Substitutions in a nanobody against a RelE/ParE family toxin

The starting design is a nanobody (VHH) that sits with its CDR1 and CDR2 loops against the helices and a neighbouring strand of a type II toxin-antitoxin system RelE/ParE family toxin from Roseobacter sp. AzwK-3b. Every structure and outcome here is a computed prediction, with nothing measured at the bench.

Target: MSKTWRLTEKAEQSLYEIALWTFETFGPRQADAYEQDILVKLDDIASSIAHSQSCSILLGSDISEDVRFGRVGAHYLIYVELADSFVLLDVLHQSVDLPRRLAHVLGKTHI

Starting nanobody: QVQLQESGGGLVQAGGSLRLSCTYSGQTFSINELGWFRQAPGKERETVATILRRSGSTQYADAVKGRFTISRDNAKDTVYLEMNSLKPEDTAVYYCASGRKLSSASEADNWGQGTQVTVSS

Predicted complex (target, then binder):
Amino acid sequence: MSKTWRLTEKAEQSLYEIALWTFETFGPRQADAYEQDILVKLDDIASSIAHSQSCSILLGSDISEDVRFGRVGAHYLIYVELADSFVLLDVLHQSVDLPRRLAHVLGKTHI
Amino acid sequence: QVQLQESGGGLVQAGGSLRLSCTYSGQTFSINELGWFRQAPGKERETVATILRRSGSTQYADAVKGRFTISRDNAKDTVYLEMNSLKPEDTAVYYCASGRKLSSASEADNWGQGTQVTVSS
């Protein structure tokens, strides 16, 4: 009994770029394996198996508790939880300035 | 570049079932959408069913809704078409296709060789 999920265009582009970089650096098997790890994590989130945290823990209480993040490998999965589904907004490398990048992803430049 | 290989076609009696398989290989991360198309003699190639590779979201042509099921197994790089309650009008060569978007046959980036499905009355 799992939620459905979908990707924004930004999330699709981020996944493609990650896979391309991994392919160029480590080859096709590693690129396939890493993408599969990401997709399995998304399915685990959809099935309420995986741990996740509200982005409010990083940005303070100004952010809806429905905006959440989880980790897989070297990346954060940024998503919004809905009643019967979730939407992956972006995939960010763990080395980025996460609060700044989350503000951009969520469109909070006017706060 | 992506390679596609279909299997599972054959001869079946009306009301019967078949399962088609399509394995894909190469730069599989470039595939956003996979699908099955079919072409009967003298007709244009038409969409049967499509699936988003990553999320598994599906779409079906009206003529096959409720009878056919598309699915994929990302661990095996395989997409399937389960065909039930087959009718003689389902007789066609079935093609696996891949691309960024498969709203029509003209948008496919890659095609398999096709597998014949023949439904006898």

Numbering runs sequentially along each chain and follows no antibody scheme. In CDR1, the binder's Phe29 rests on a hydrophobic patch formed by target Tyr16, Ala19, Leu20 and Phe23. In CDR2, Arg53 and Arg54 form salt bridges with target Glu35, while Ser55 lies against target Trp5. Framework Asp77 sits near a like charge, target Asp32. Each variant is compared with the parent, meaning the best design so far, and all substitutions are in the binder.

The first variant changes serine 30 to glycine and arginine 53 to leucine. Ser30 grazes target Tyr16, and Arg53 pairs with target Glu35. Predicted affinity is much lower, and no reliable pose emerges. The lost charge is a plausible cause, though glycine may also loosen CDR1.

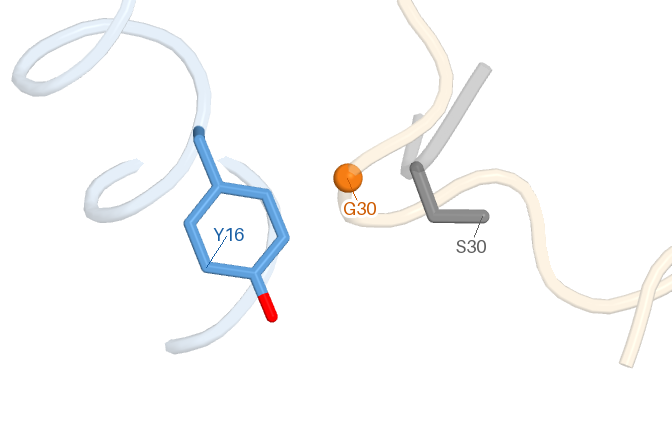
Serine 30 (gray) to glycine (orange), laid onto the parent's pose beside target Tyr16 (blue). Only one of the repeated predictions is pictured each time, with dashes for its possible hydrogen bonds; some don't hold up in repeat predictions, and the text doesn't count them.

Phenylalanine 29 to methionine comes with serine 30 to threonine, altering the ring on the hydrophobic patch and its neighbour by target Tyr16. Predicted binding is weaker. The placement is uncertain, but a flexible methionine may cover the patch less well than a flat ring.

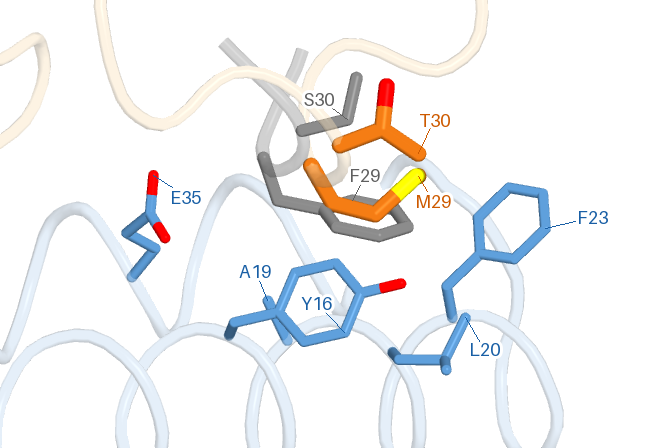
Phenylalanine 29 to methionine and serine 30 to threonine, with target Tyr16, Ala19, Leu20 and Phe23.

Phenylalanine 29 to isoleucine replaces only the ring on that patch. Predicted affinity falls sharply, leaving no dependable pose. Hydrophobicity alone seems insufficient, perhaps because a short, branched side chain fits poorly against the target's aromatic rings.

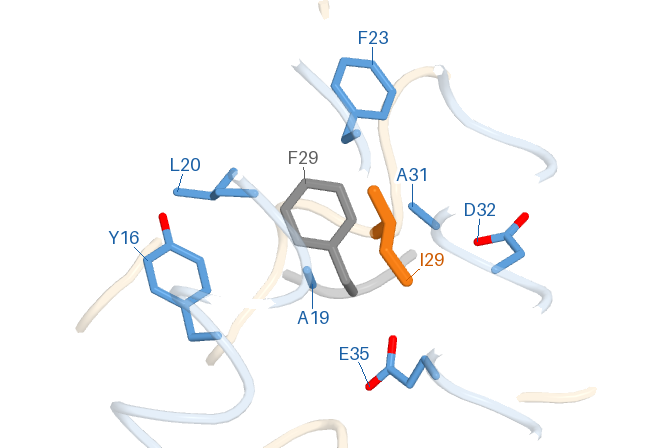
Phenylalanine 29 to isoleucine, among target Tyr16, Ala19, Leu20 and Phe23.

Arginine 54 to glutamine changes a residue that lies against target Leu7 and Leu39 while pairing with Glu35. Binding is predicted to be much weaker, and the nanobody cannot be placed with confidence. Glutamine can hydrogen bond, but probably lacks the reach and charge this site favors.

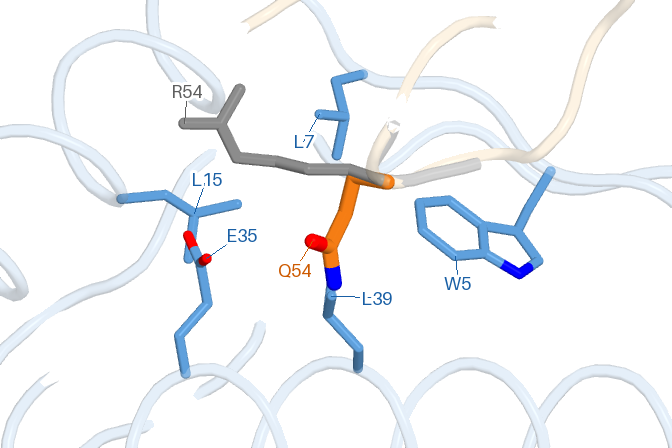
Arginine 54 to glutamine on the parent's pose, with target Leu7, Glu35 and Leu39.

Next, phenylalanine 29 to arginine and serine 55 to aspartate replace the residues touching the hydrophobic patch and target Trp5, respectively. The result is much lower predicted affinity and an unresolved pose. Both substitutions put a charge against a largely nonpolar surface, so either could be responsible.

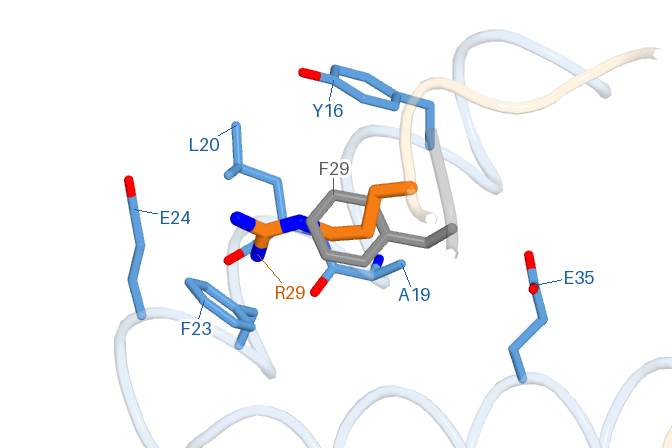
Phenylalanine 29 to arginine on the parent's pose, with target Tyr16, Ala19, Leu20 and Phe23.

Arginine 54 to aspartate swaps a partner of target Glu35 for a short acidic residue. Predicted binding weakens greatly. There are no trustworthy contacts to inspect, but repulsion from Glu35 and lost packing on the target leucines are both likely.

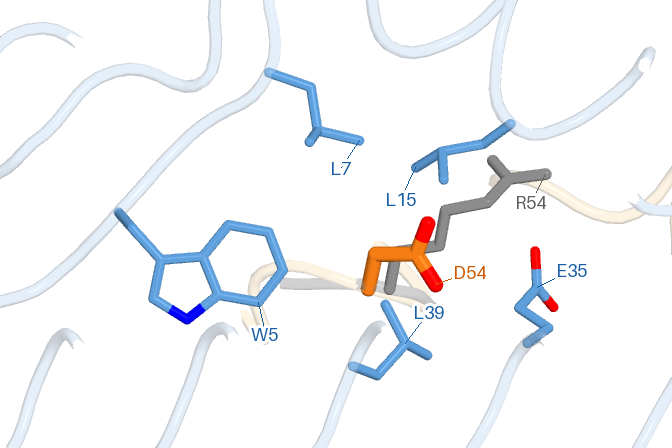
Arginine 54 to aspartate on the parent's pose, near target Leu7, Glu35 and Leu39.

Arginine 54 to lysine keeps a positive charge at the position facing target Glu35. Predicted affinity is far lower, with no settled pose. This suggests that charge is not enough: arginine's flat guanidinium group offers a packing surface and hydrogen bond geometry that lysine's amine lacks.

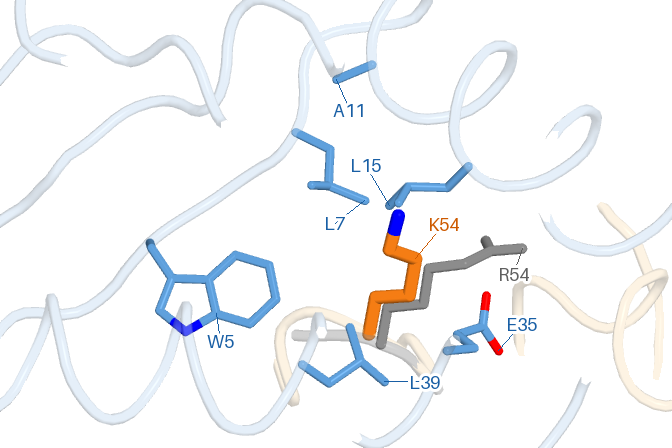
Arginine 54 to lysine on the parent's pose, with target Leu7, Ala11, Glu35 and Leu39.

Serine 30 to methionine and arginine 53 to alanine alter the light touch on target Tyr16 and a salt bridge to target Glu35. Much weaker binding is predicted, and the pose is uncertain. Removing Arg53 may be the cause, although the pair does not isolate it.

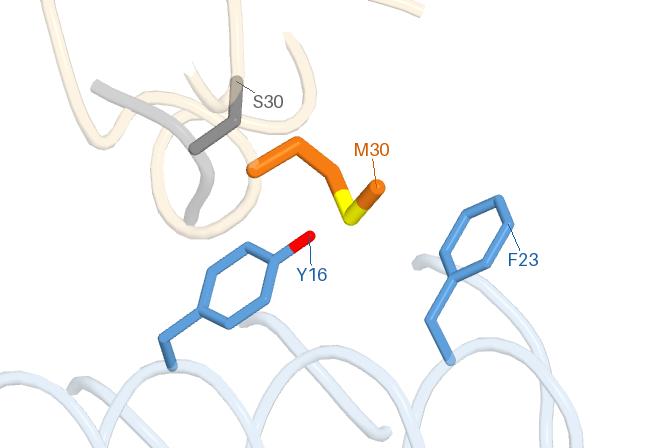
Serine 30 to methionine, beside target Tyr16 and Phe23.

Arginine 54 to phenylalanine puts a ring where the arginine meets target Leu7, Leu39 and Glu35. Predicted affinity drops steeply, without a credible pose. A ring might suit the leucines, but it offers the glutamate no partner.

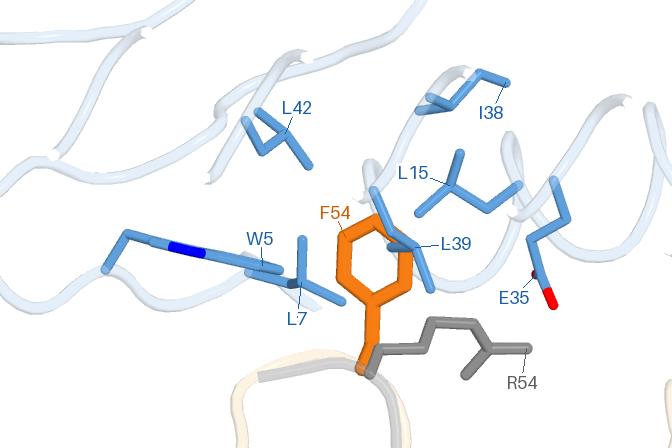
Arginine 54 to phenylalanine on the parent's pose, among target Leu7, Leu15, Glu35 and Leu39.

Arginine 53 to asparagine changes only the other residue bridging to target Glu35. Predicted binding is much weaker. No pose can be trusted, but the result implies that Arg53 matters in its own right, probably through its charge and reach.

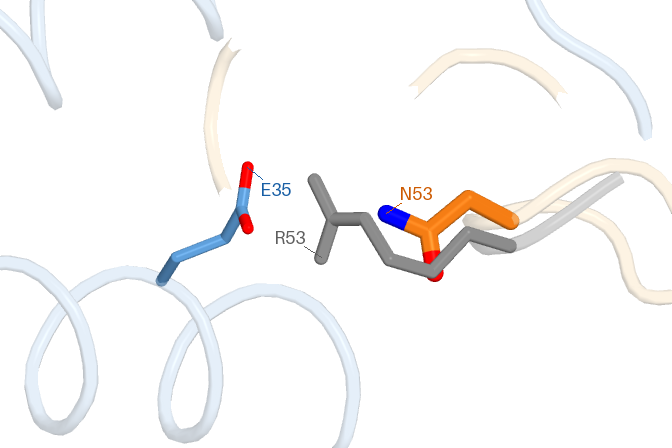
Arginine 53 to asparagine on the parent's pose, with target Glu35.

Phenylalanine 29 to tryptophan enlarges the ring resting on target Tyr16, Ala19, Leu20 and Phe23. Predicted affinity is lower. Trp29 touches the same residues, so the contacts do not explain the loss, though the bulkier indole may fit less comfortably.

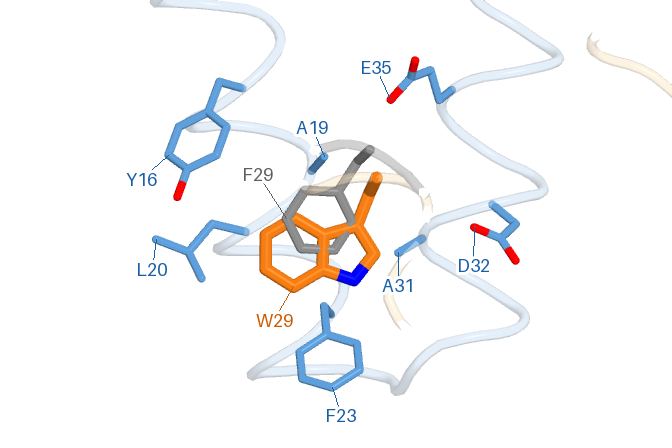
Phenylalanine 29 to tryptophan, with target Tyr16, Ala19, Leu20 and Phe23.

Arginine 54 to valine places a small hydrophobic residue at the position spanning the target leucines and Glu35. This gives far weaker predicted binding and no clear placement. Valine cannot form the salt bridge and is presumably too short to supply the packing.

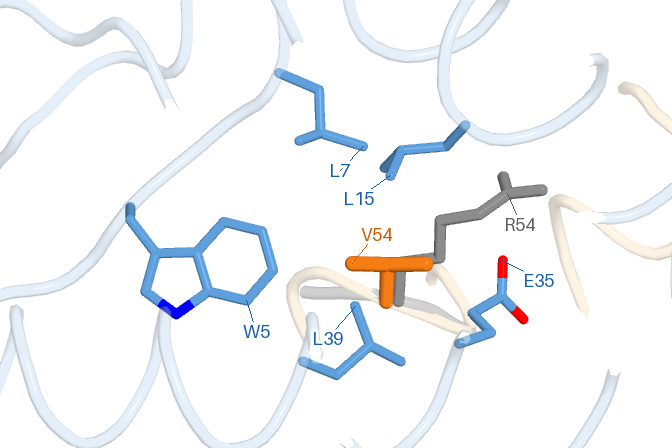
Arginine 54 to valine on the parent's pose, near target Leu7, Glu35 and Leu39.

Asparagine 32 to tyrosine is combined with arginine 54 to leucine. Asn32 just brushes target Glu12, while Arg54 engages target Leu7, Leu39 and Glu35. Predicted affinity is lower, and the pose is doubtful. The loss is milder than with the earlier Arg54 replacements, which could reflect packing by leucine or compensation by tyrosine.

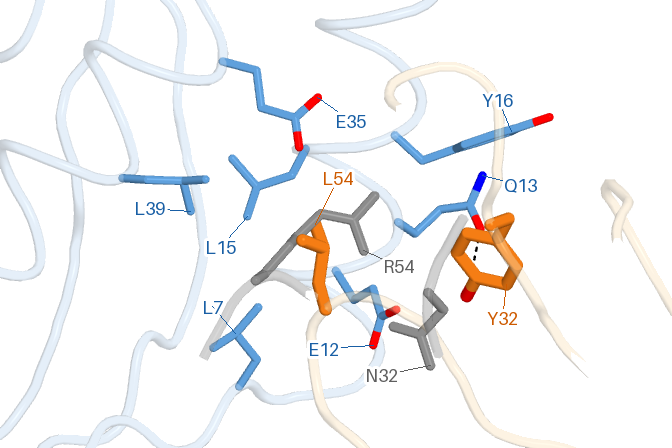
Arginine 54 to leucine and asparagine 32 to tyrosine, with target Leu7, Glu12, Glu35 and Leu39.

Serine 30 to arginine is combined with serine 55 to valine, replacing small residues beside target Tyr16 and Trp5, respectively. Predicted binding is stronger, and this variant becomes the parent. Arg30 lies against Tyr16 and hydrogen bonds to it, and Val55 covers target Leu7 as well as Trp5. Elsewhere, binder Arg54 gains packing against target Glu35, and Arg100 in CDR3 gains a hydrogen bond to target Gln13. Arginine's reach and valine's nonpolar surface could each contribute.

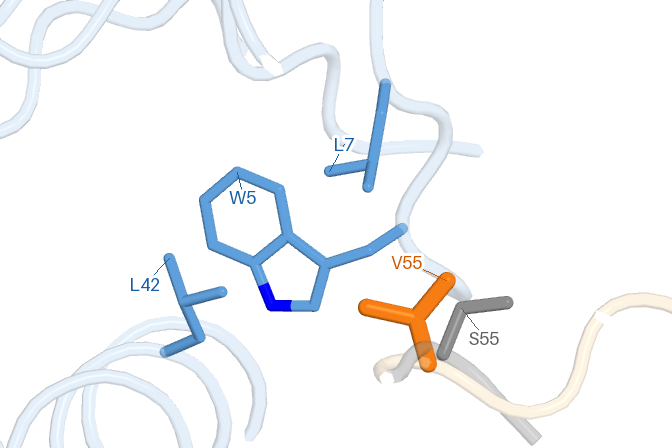
Serine 55 to valine, with target Trp5, Leu7 and Leu42.

Leucine 52 to valine shortens a CDR2 residue that has no persistent contact with the target. Predicted affinity is much higher, so Val52 joins Arg30 and Val55 in the parent. It only skims target Leu7, too little to explain the gain. The smaller, beta-branched side chain may help the loop settle against the target.

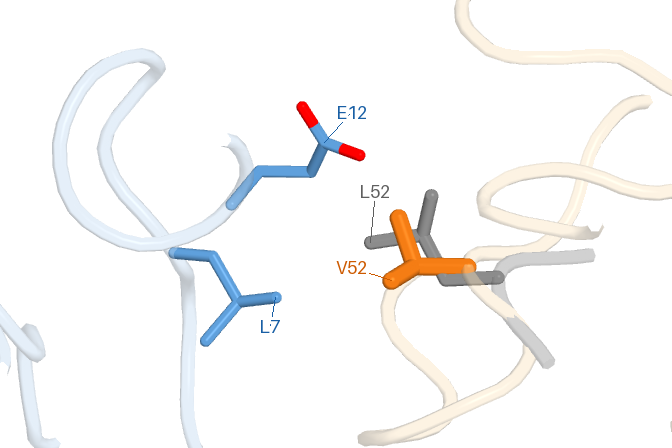
Leucine 52 to valine, near target Leu7 and Glu12.

Arginine 30 to serine and valine 55 to serine restore the starting residues while keeping Val52. In the parent, Arg30 hydrogen bonds to target Tyr16, and Val55 covers target Trp5 and Leu7. Predicted binding is weaker. Ser30 hardly reaches Tyr16, and Ser55 keeps only Trp5. Binder Gln27 loses its packing on target Phe23, and binder Arg54 shifts its packing from Glu35 to Leu7. At least one of Arg30 and Val55 apparently still helps alongside Val52.

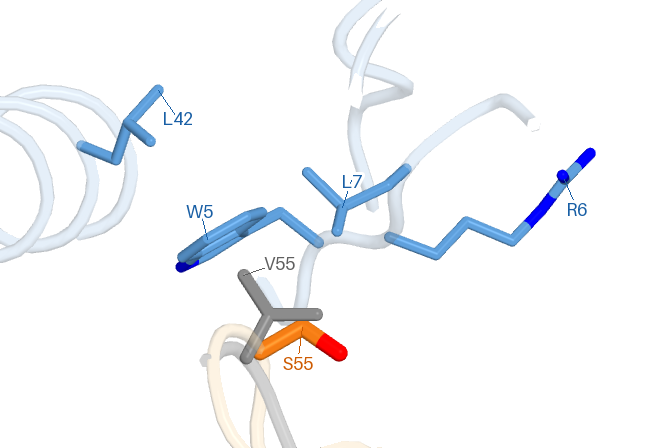
Valine 55 to serine, with target Trp5, Arg6, Leu7 and Leu42.

Valine 55 to serine is next paired with arginine 100 to histidine. Val55 sits on the target strand, while Arg100 forms a salt bridge with target Glu12, hydrogen bonds to Gln13 and leans on Tyr16. Predicted affinity is far lower, with no reliable pose. A shorter, mostly neutral histidine is unlikely to maintain that network, though losing valine may add to the cost.

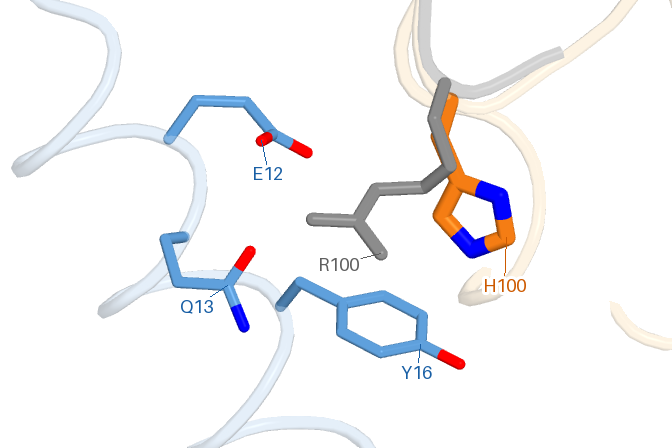
Arginine 100 to histidine on the parent's pose, with target Glu12, Gln13 and Tyr16.

Asparagine 32 to tryptophan enlarges a residue that now rests against target Glu12. Predicted binding becomes much weaker. The nanobody adopts a different pose, with Trp32 against target Ala19, Ala31, Asp32 and Glu35. The indole probably does not fit the parent's arrangement, and its new contacts do not appear to repay the move.

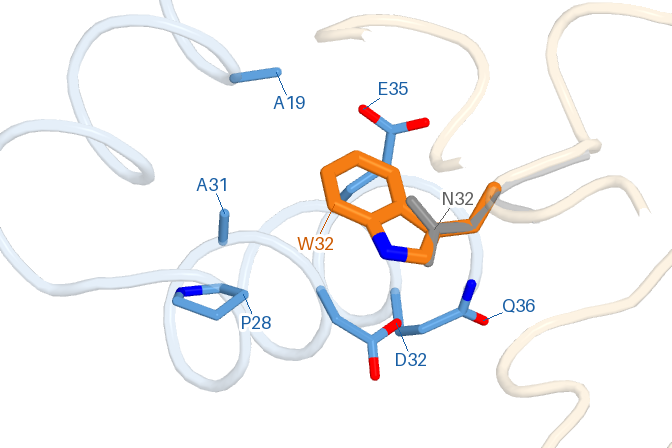
Asparagine 32 to tryptophan, with the parent laid onto the variant's pose near target Ala19, Ala31, Asp32 and Glu35.

Arginine 54 to leucine comes with valine 55 to tryptophan. In the parent, Arg54 lies against target Leu15 and Glu35 and pairs with the latter's charge, while Val55 touches target Trp5 and Leu7. Affinity is predicted to be much lower, and the placement is unclear. The missing salt bridge, crowding by tryptophan, or both could account for it.

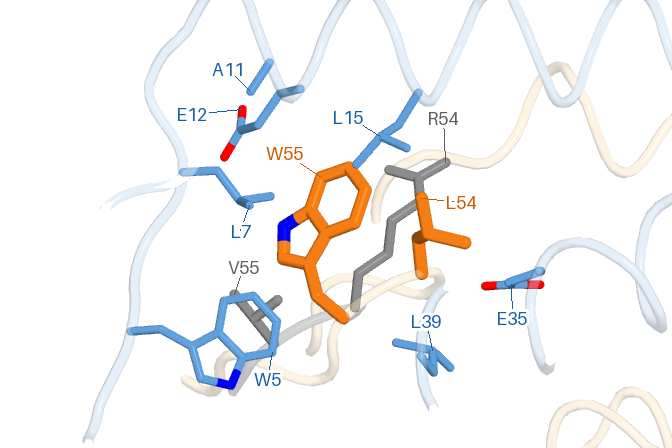
Arginine 54 to leucine and valine 55 to tryptophan, with target Trp5, Leu7, Leu15 and Glu35.

The best design overall carries serine 30 to arginine, leucine 52 to valine and serine 55 to valine. Its interface is confidently modelled, and its predicted affinity is much higher than that of the starting design.

Final nanobody: QVQLQESGGGLVQAGGSLRLSCTYSGQTFRINELGWFRQAPGKERETVATIVRRVGSTQYADAVKGRFTISRDNAKDTVYLEMNSLKPEDTAVYYCASGRKLSSASEADNWGQGTQVTVSS

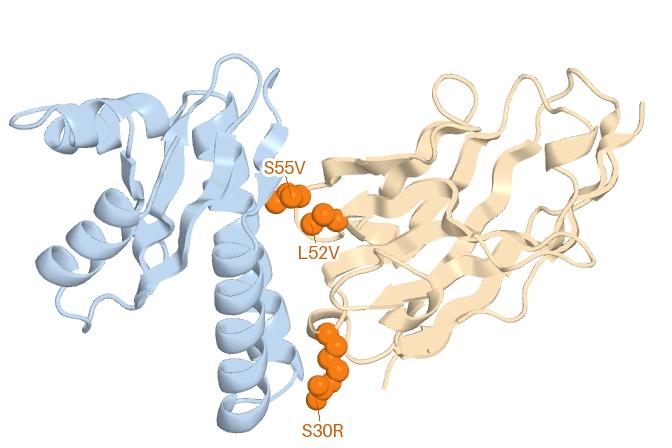
The final complex, with the target pale blue, the binder pale orange and the side chains that differ from the start as orange spheres.

For this target, the predictions favor a binder that covers the hydrophobic surfaces and meets the nearby glutamates with arginines. Binder position 29 prefers phenylalanine on target Tyr16, Ala19, Leu20 and Phe23. Positions 53 and 54 prefer arginine facing target Glu35, and even lysine is a poor replacement at 54. Arg100 appears to play a similar part at target Glu12, though it is never changed alone.

Around that core, the predictions favor Arg30 by target Tyr16 together with a compact, nonpolar Val55 on target Trp5 and Leu7. They also strongly favor valine over leucine at binder position 52, despite how little it touches. They argue against replacing the salt-bridging arginines, putting charges on the nonpolar patches, and introducing tryptophan at binder position 29 or 32.